# Editing a minibinder against RecO

The target is the DNA repair protein RecO from Bacteria division WOR-3.

Target sequence: MTNIIRCRGLILKTTPFKESSLIASVLTDISGKVQLLAKGVRRPKSKICGAMEPFNLDEIIYYKREFKEMYNLSDAVVIDDFEQIRNVPKKVNAALVLCEFYNKTVPPEDVNAEAFSLLLNFLKTLEKSDTTDARSLAVGFLVKALSGSGVMPHLENCVCCRGPVAKNNGKIEFSISAGGIVCHRHHDDTVVFLKRPTFDALKNIYSQEWHRIDSETSGEIEGFLVDYMYVHLNHTRLNTLKYLK

Starting binder sequence: MTEEQLATRVNARFMSLVMDRGAESLGDLRRTWAETAAWARRRGPSEEVIEVARRIAREYPELDRALR

This is the structural model for those sequences.
Amino acid sequence: MTNIIRCRGLILKTTPFKESSLIASVLTDISGKVQLLAKGVRRPKSKICGAMEPFNLDEIIYYKREFKEMYNLSDAVVIDDFEQIRNVPKKVNAALVLCEFYNKTVPPEDVNAEAFSLLLNFLKTLEKSDTTDARSLAVGFLVKALSGSGVMPHLENCVCCRGPVAKNNGKIEFSISAGGIVCHRHHDDTVVFLKRPTFDALKNIYSQEWHRIDSETSGEIEGFLVDYMYVHLNHTRLNTLKYLK
Amino acid sequence: MTEEQLATRVNARFMSLVMDRGAESLGDLRRTWAETAAWARRRGPSEEVIEVARRIAREYPELDRALR
């Protein structure tokens, strides 16, 4: 049983394979995340070579076969290569962070139109943004993506009892293990103390259109994400996160 | 290809390798950079590649230290 699938795909990662081929991890709009073998694409005259670049939006055709973990790519045509990202190192780094996130957290072939839409929206927003906002955008969209992964942090009241959370020297206690803010009665040894601007930024990311996050707050959210993703997303580490600038 | 275009491609290649394998130790950084530099030599004039590689390395403090 071989089905021909035509869809849109965002290239998350490529890996050289054999002499002239690539394996691409691709987040699709209708079939979840798939692994595609692009045969011969590294040969000098390959028509598909330029389409197999991280964070390209492509129209792809592949052969889906039952009981396979990897499918043969038949064709790929670039819809958007995000040239304004690709020519700016800080934006490239930001784009790759989100690509790594989805590559590591989206289960194979689990349909996830929300993940596709969010990554596409991030890339479009990043392309139009001022270069100095690339880090802030990547951090903000990573926090947004936690919701689509089913691990949205609880920020409204104590995650354990739903009671009020008092400030501690102007800081909010957040239990990493419980996945939310806590009152001091539900304090545990995974608690981190969020500065007020950091807590406010986390809340705003889920409730409002994107707003610029300053450098100090972005750094604190990065630290939060390292701990949170490790605990709640199966020990996920983002190798590219520390290179955001 | 312009020097700036080459610099961006070198940076993107380095970051793609970092994504794939990580870069936890100075040894890992050296190996990842060596592969990036080898890749770059195949894509531009040797003198421009060397200058671009030094510029990119200086943008990453950990990498700059690893290349000492």

All structures and binding outcomes here are computed predictions, not measurements.

## Lysine in place of Asp20

It seems that lysine in place of Asp20, in the binder's first helix, is unfavorable to predicted binding. The aspartate forms a salt bridge with target Lys13, while the lysine hydrogen-bonds to the backbone of target Thr14. Bringing a positive charge close to Lys13 probably costs more than that bond returns. The starting design remains the parent, on which the next edit is made.

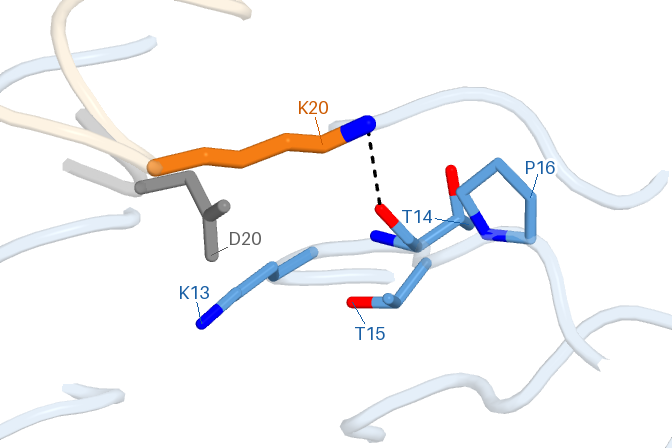
Lysine in place of Asp20 near target Lys13, Thr14, Thr15 and Pro16, with the old side chain gray, the new one orange and target residues blue. Each close-up shows one of several predicted models, with close polar atoms joined by dashes; the description keeps to bonds found in a majority of the models.

## Aspartate in place of Glu62

The variant with aspartate in place of Glu62, in the fourth helix, shows improved predicted binding. Both acids form a salt bridge with target Lys242, but aspartate also hydrogen-bonds to target Tyr243 and rests against it. The shorter side chain appears to hold the charge where it can serve both neighbors. This variant becomes the parent.

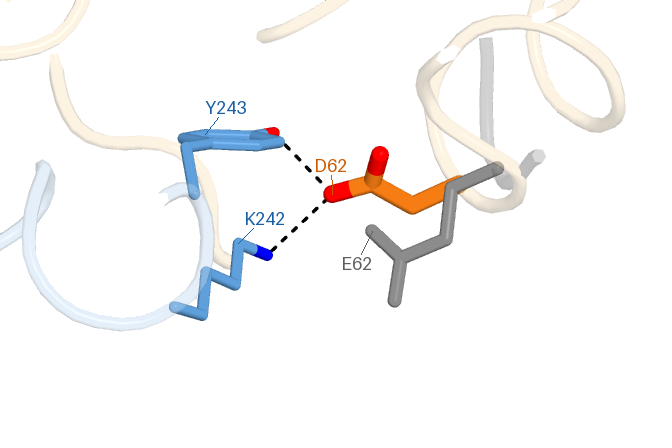
Aspartate in place of Glu62, with target Lys242 and Tyr243.

## Leucine in place of Met15

The binder bearing leucine in place of Met15 is predicted to engage the target far less tightly than the parent does. From the first helix, methionine lies against target Asn93, Leu96 and Tyr243. Leucine retains only Tyr243, and binder Asp62 loses its hold on that tyrosine. Being hydrophobic is apparently not enough without methionine's reach and flexibility.

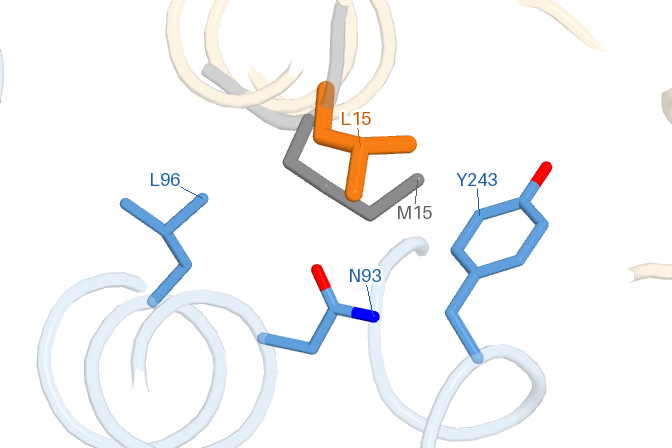
Leucine in place of Met15, with target Asn93, Leu96 and Tyr243.

## Asparagine in place of Met15

Asparagine in place of Met15 appears highly unfavorable to modelled binding. The complex has no reliable predicted arrangement, so new contacts cannot be assigned. A short, polar amide is plausibly a poor replacement for a chain that spans target Leu96 and Tyr243.

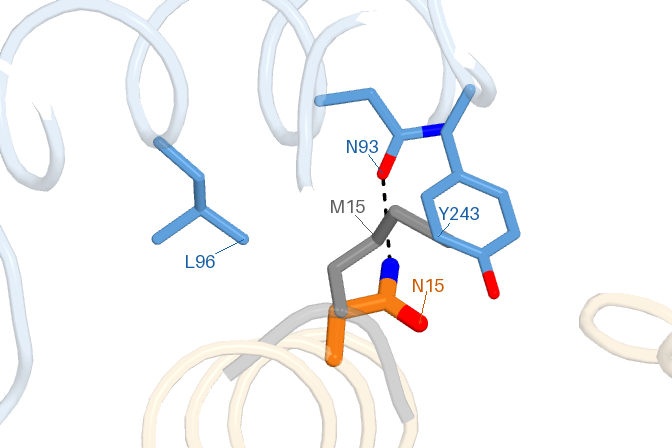
Asparagine in place of Met15, with target Asn93, Leu96 and Tyr243.

## Leucine in place of Gly22

The variant with leucine in place of Gly22 shows greatly reduced predicted binding. This loop glycine only grazes target Asn239, and with leucine the binder's placement becomes uncertain. Contacts offer no explanation, though the loop may need a backbone shape that glycine adopts more easily than other residues.

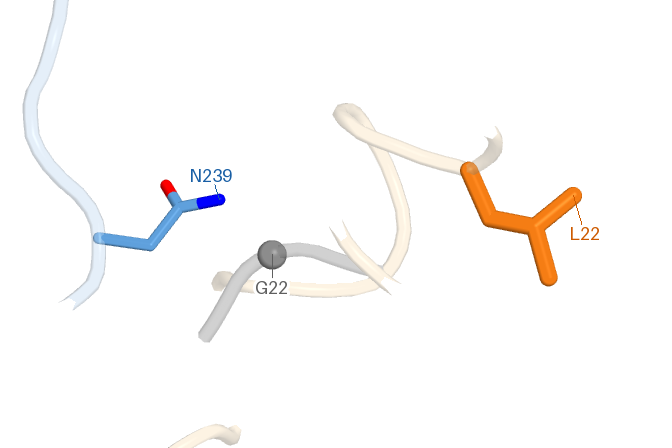
Leucine in place of Gly22 near target Asn239, with the variant laid onto the parent's pose.

## Glutamate in place of Met15

With glutamate in place of Met15, the binder is expected to hold the target far less tightly than the parent does. No dependable complex emerges. Glutamate has nearly methionine's length, but burying its charge beside target Leu96 and Tyr243 would likely be costly. The parent keeps Met15.

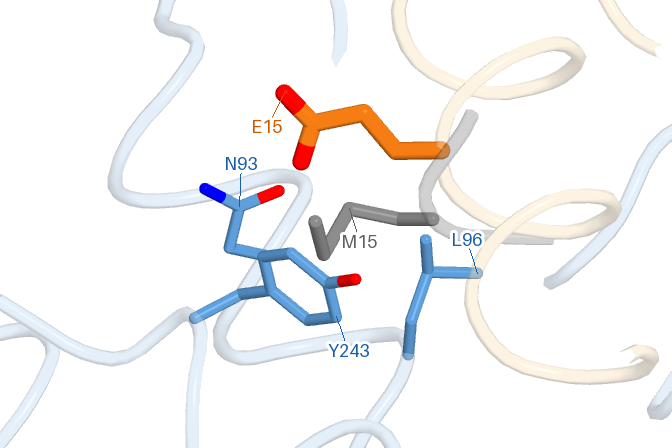
Glutamate in place of Met15, with target Asn93, Leu96 and Tyr243.

## Leucine in place of Ala12

It seems that leucine in place of Ala12, in the first helix, is highly favorable to predicted binding. Alanine scarcely reaches target Val92 and Leu96, whereas leucine nestles against both and against target Phe55. The larger side chain likely fills a hydrophobic hollow that alanine leaves mostly empty. This variant, carrying Leu12 and Asp62, becomes the parent.

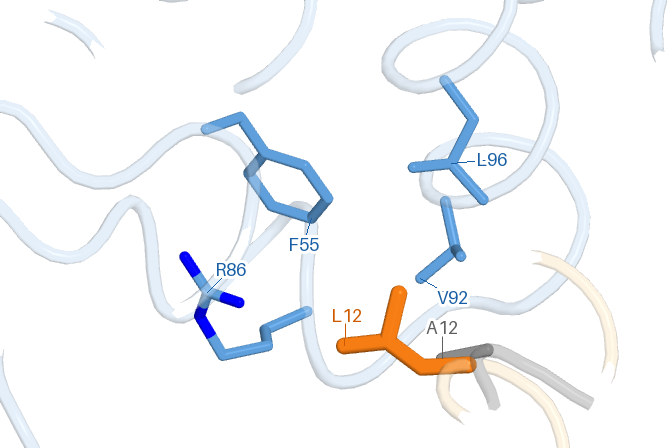
Leucine in place of Ala12, with target Phe55, Arg86, Val92 and Leu96.

## Alanine in place of Glu59

The variant with alanine in place of Glu59, in the third helix, shows sharply reduced predicted binding. Glutamate holds target Lys245 through a salt bridge and a backbone hydrogen bond, while alanine makes no lasting contact.

The first helix also changes its grip. Binder Met15 and Val18 gain contacts with target Thr240 and Asn239, respectively, but binder Gln5, Thr8 and Arg9 lose contacts along target Arg86 to Pro89. The charge pair may help position the whole binder.

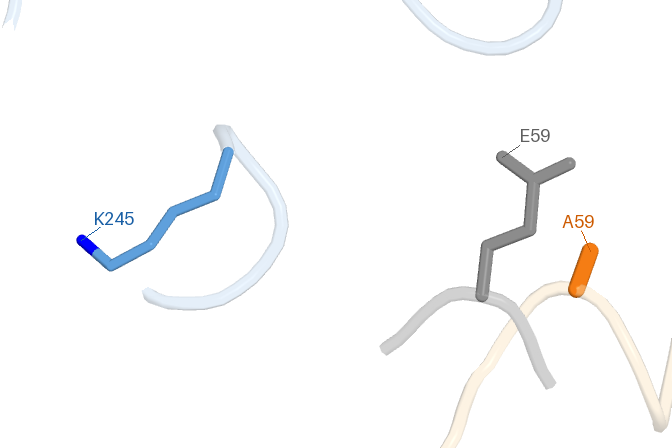
Alanine in place of Glu59, with target Lys245.

## Leucine in place of Met19

The binder bearing leucine in place of Met19 is modelled to engage the target much less tightly than the parent does. This first-helix methionine touches target Lys13, Leu96, Glu100 and Thr240, and makes a backbone hydrogen bond to target Asn239. Leucine sits against Leu96, Asn239 and Thr240 but loses Lys13, Glu100 and the hydrogen bond. Its branched shape probably cannot extend across the site.

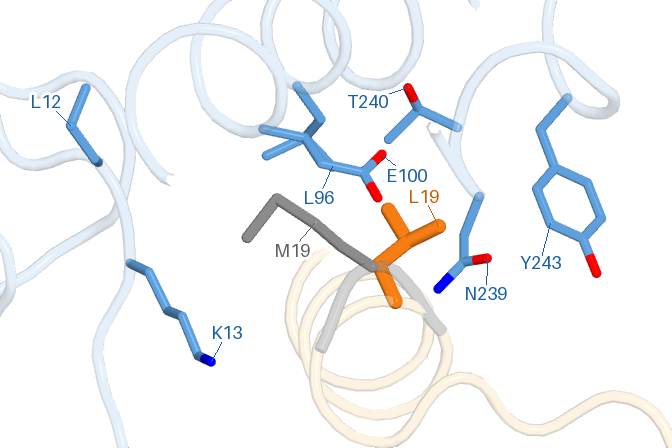
Leucine in place of Met19, with target Leu12, Lys13, Leu96, Glu100, Asn239, Thr240 and Tyr243.

## Threonine in place of Leu12

Threonine in place of Leu12 looks highly unfavorable to predicted binding. It keeps contact with target Val92 but gives up Phe55 and Leu96, and binder Met19 parts from target Lys13. Smaller and partly polar, threonine likely leaves the hydrophobic hollow underfilled.

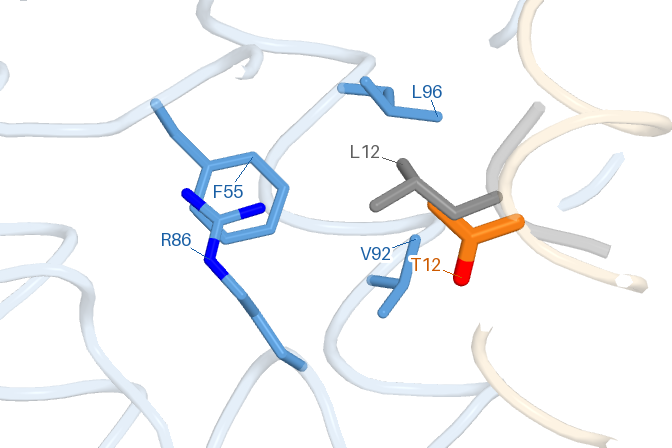
Threonine in place of Leu12, with target Phe55, Arg86, Val92 and Leu96.

## Phenylalanine in place of Met19

The variant with phenylalanine in place of Met19 shows much weaker predicted binding. It preserves the backbone hydrogen bond to target Asn239 and the contacts with Leu96 and Thr240, and adds target Tyr243. Like leucine, however, it misses target Lys13 and Glu100. That shared loss suggests that a slender, flexible chain matters more here than hydrophobic bulk.

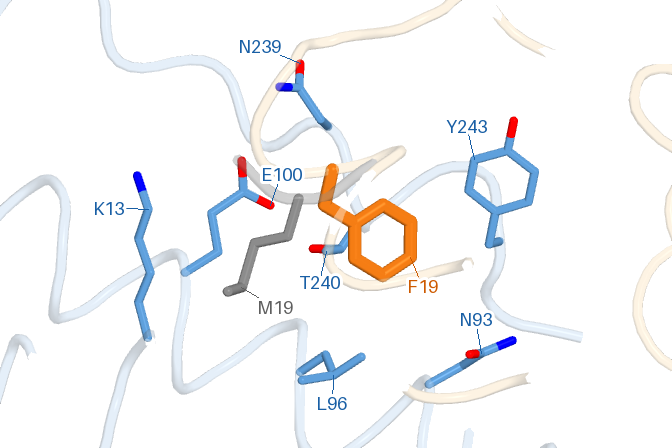
Phenylalanine in place of Met19, with target Lys13, Asn93, Leu96, Glu100, Asn239, Thr240 and Tyr243.

## Asparagine in place of Gln5

With asparagine in place of Gln5, early in the first helix, the binder is predicted to engage the target far less tightly than the parent does. Glutamine leans on target Asn87, while asparagine, one carbon shorter, finds no stable partner. Binder Thr8 also loses target Pro89, and binder Arg9 loses target Arg86 and Asn87.

Farther along, binder Asn11, Met15 and Val18 gain contacts with target Asn93, Thr240 and Asn239, respectively. These apparently cannot make up for loosening the start of the helix.

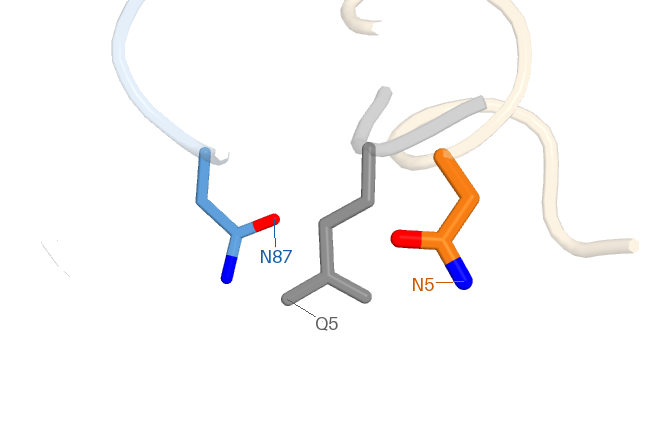
Asparagine in place of Gln5, with target Asn87.

## Asparagine in place of Asp20

It seems that asparagine in place of Asp20 is favorable to predicted binding. It gives up the salt bridge with target Lys13, yet stays against that residue and adds a hydrogen bond to the backbone of target Thr14. Lysine reaches this backbone too, so asparagine's advantage may lie in doing so without a positive charge and without leaving Lys13. The new parent carries Leu12, Asn20 and Asp62.

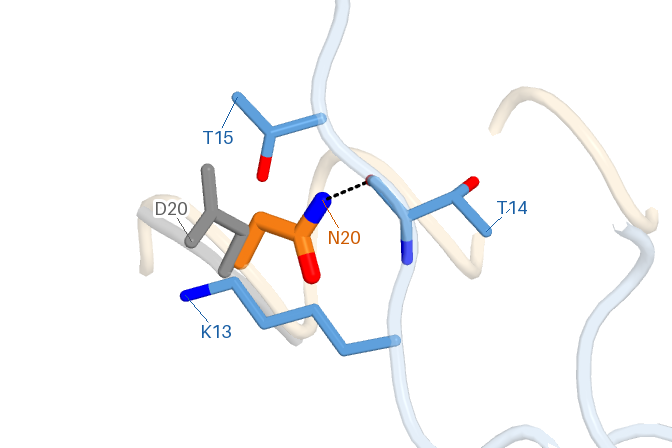
Asparagine in place of Asp20, with target Lys13, Thr14 and Thr15.

## Tyrosine in place of Leu12

The variant with tyrosine in place of Leu12 shows greatly reduced predicted binding. Tyrosine still meets target Phe55 and Val92 and adds a hydrogen bond to target Glu53, but it loses Leu96. Binder Gln5, Thr8 and Arg9 shed contacts with target Arg86 to Val88, while binder Asn11 and Val18 gain others. The ring may be too large for the hollow, nudging the helix out of position.

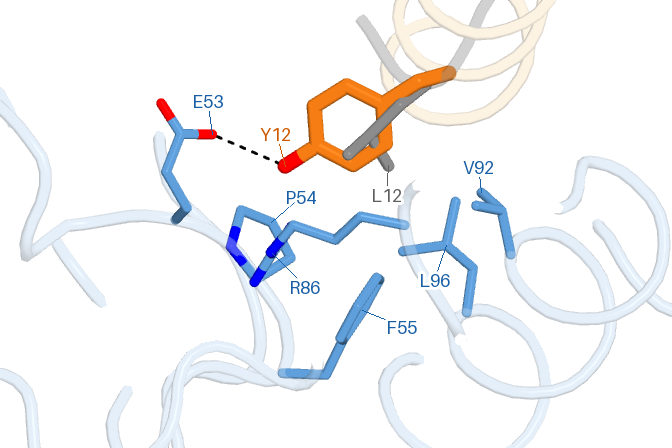
Tyrosine in place of Leu12, with target Glu53, Pro54, Phe55, Arg86, Val92 and Leu96.

## Valine in place of Leu63

The binder bearing valine in place of Leu63 is predicted to engage the target about as tightly as the parent does. Either residue rests on target Tyr243 from the fourth helix, suggesting some tolerance for a smaller hydrophobic group. With no clear gain, the parent keeps Leu63.

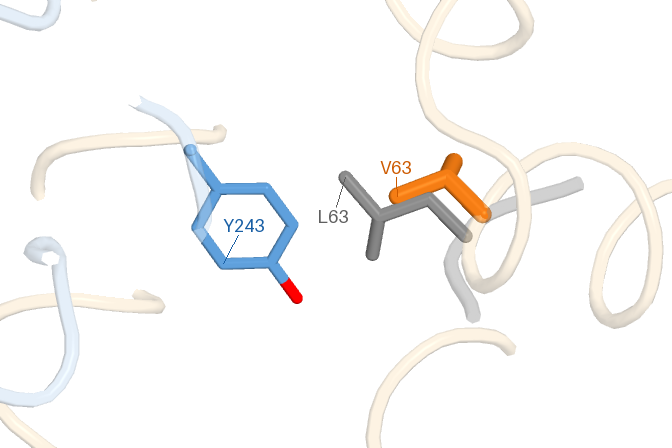
Valine in place of Leu63, with target Tyr243.

## Glutamine in place of Asp62

Glutamine in place of Asp62 appears highly unfavorable to modelled binding. The salt bridge with target Lys242 and the contacts with target Tyr243 vanish. Binder Tyr60 also loses its hydrogen bond to the Tyr243 backbone, and binder Leu12 leaves target Phe55, although binder Val18 gains a backbone hydrogen bond to target Asn239. Taken with the glutamate comparison, this suggests that both negative charge and short length help here.

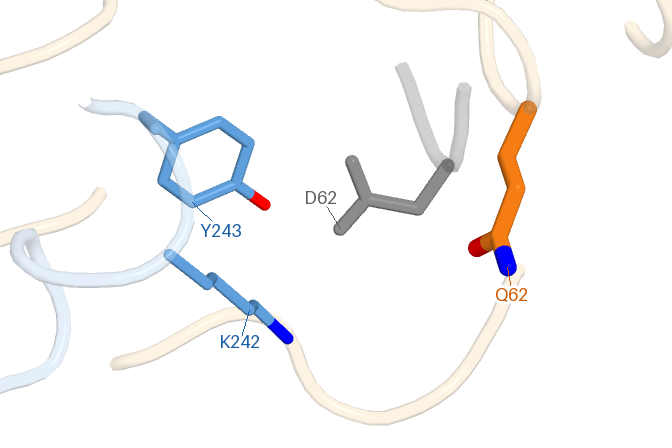
Glutamine in place of Asp62, with target Lys242 and Tyr243.

## Lysine in place of Gly22

The variant with lysine in place of Gly22 shows far weaker predicted binding. Glycine brushes target Asn239, whereas lysine makes no persistent contact. Binder Gln5 and Arg9 let go of the target's Arg86 and Asn87 region, while binder Asn11, Met15 and Val18 pick up contacts. Since leucine also fares badly here, a changed loop shape is a likelier cause than charge alone.

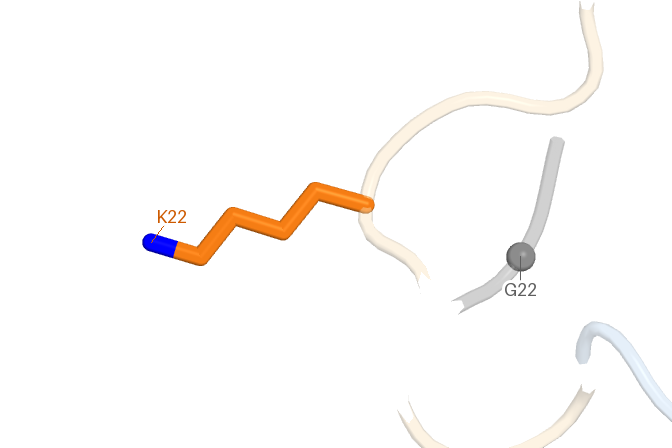
Lysine in place of Gly22, with the parent laid onto the new pose and no target residue close enough to draw.

## Threonine in place of Leu12, alongside Asn20

With threonine in place of Leu12, now in the parent carrying Asn20, the binder is expected to engage the target less tightly than that parent does. Again threonine keeps target Val92 and loses Phe55 and Leu96. Binder Thr8, Met15 and Met19 also part from target Val88, Asn93 and Lys13, respectively. The drop is milder than before, but again points to an underfilled hollow.

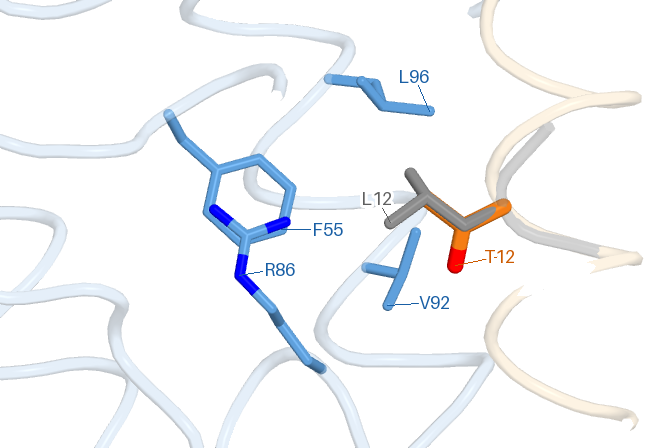
Threonine in place of Leu12, with target Phe55, Arg86, Val92 and Leu96.

## The final design

The best design carries leucine in place of Ala12, asparagine in place of Asp20 and aspartate in place of Glu62. Its modelled interface is confident, and its predicted binding is far better than that of the starting design.

Final binder sequence: MTEEQLATRVNLRFMSLVMNRGAESLGDLRRTWAETAAWARRRGPSEEVIEVARRIAREYPDLDRALR

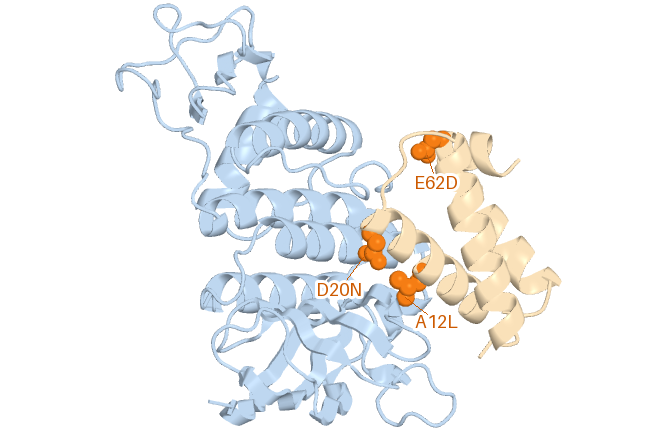
The final complex, with the target pale blue, the binder pale orange and the side chains that differ from the start as orange spheres.

## What the predictions favor against RecO

Along the binder's first helix, the predictions favor close-fitting hydrophobic side chains: leucine at position 12 against target Phe55, Val92 and Leu96, and flexible methionines at 15 and 19, reaching toward target Tyr243 and Lys13, respectively. On either side, they favor glutamine at 5 beside target Asn87 and a neutral asparagine at 20 beside the target Thr14 backbone.

At the target's Lys242 to Lys245 stretch, they favor acids: glutamate at binder position 59 and the shorter aspartate at 62. Binder Tyr60 also lies against this stretch, though no edit tests it, and either leucine or valine serves at 63.

The predictions disfavor threonine or tyrosine at 12, replacing either methionine with the residues tried, shortening Gln5, a positive charge at 20, neutralizing 59 or 62, and large side chains in place of Gly22. Across these variants, a new contact is often a poor trade when established ones are lost.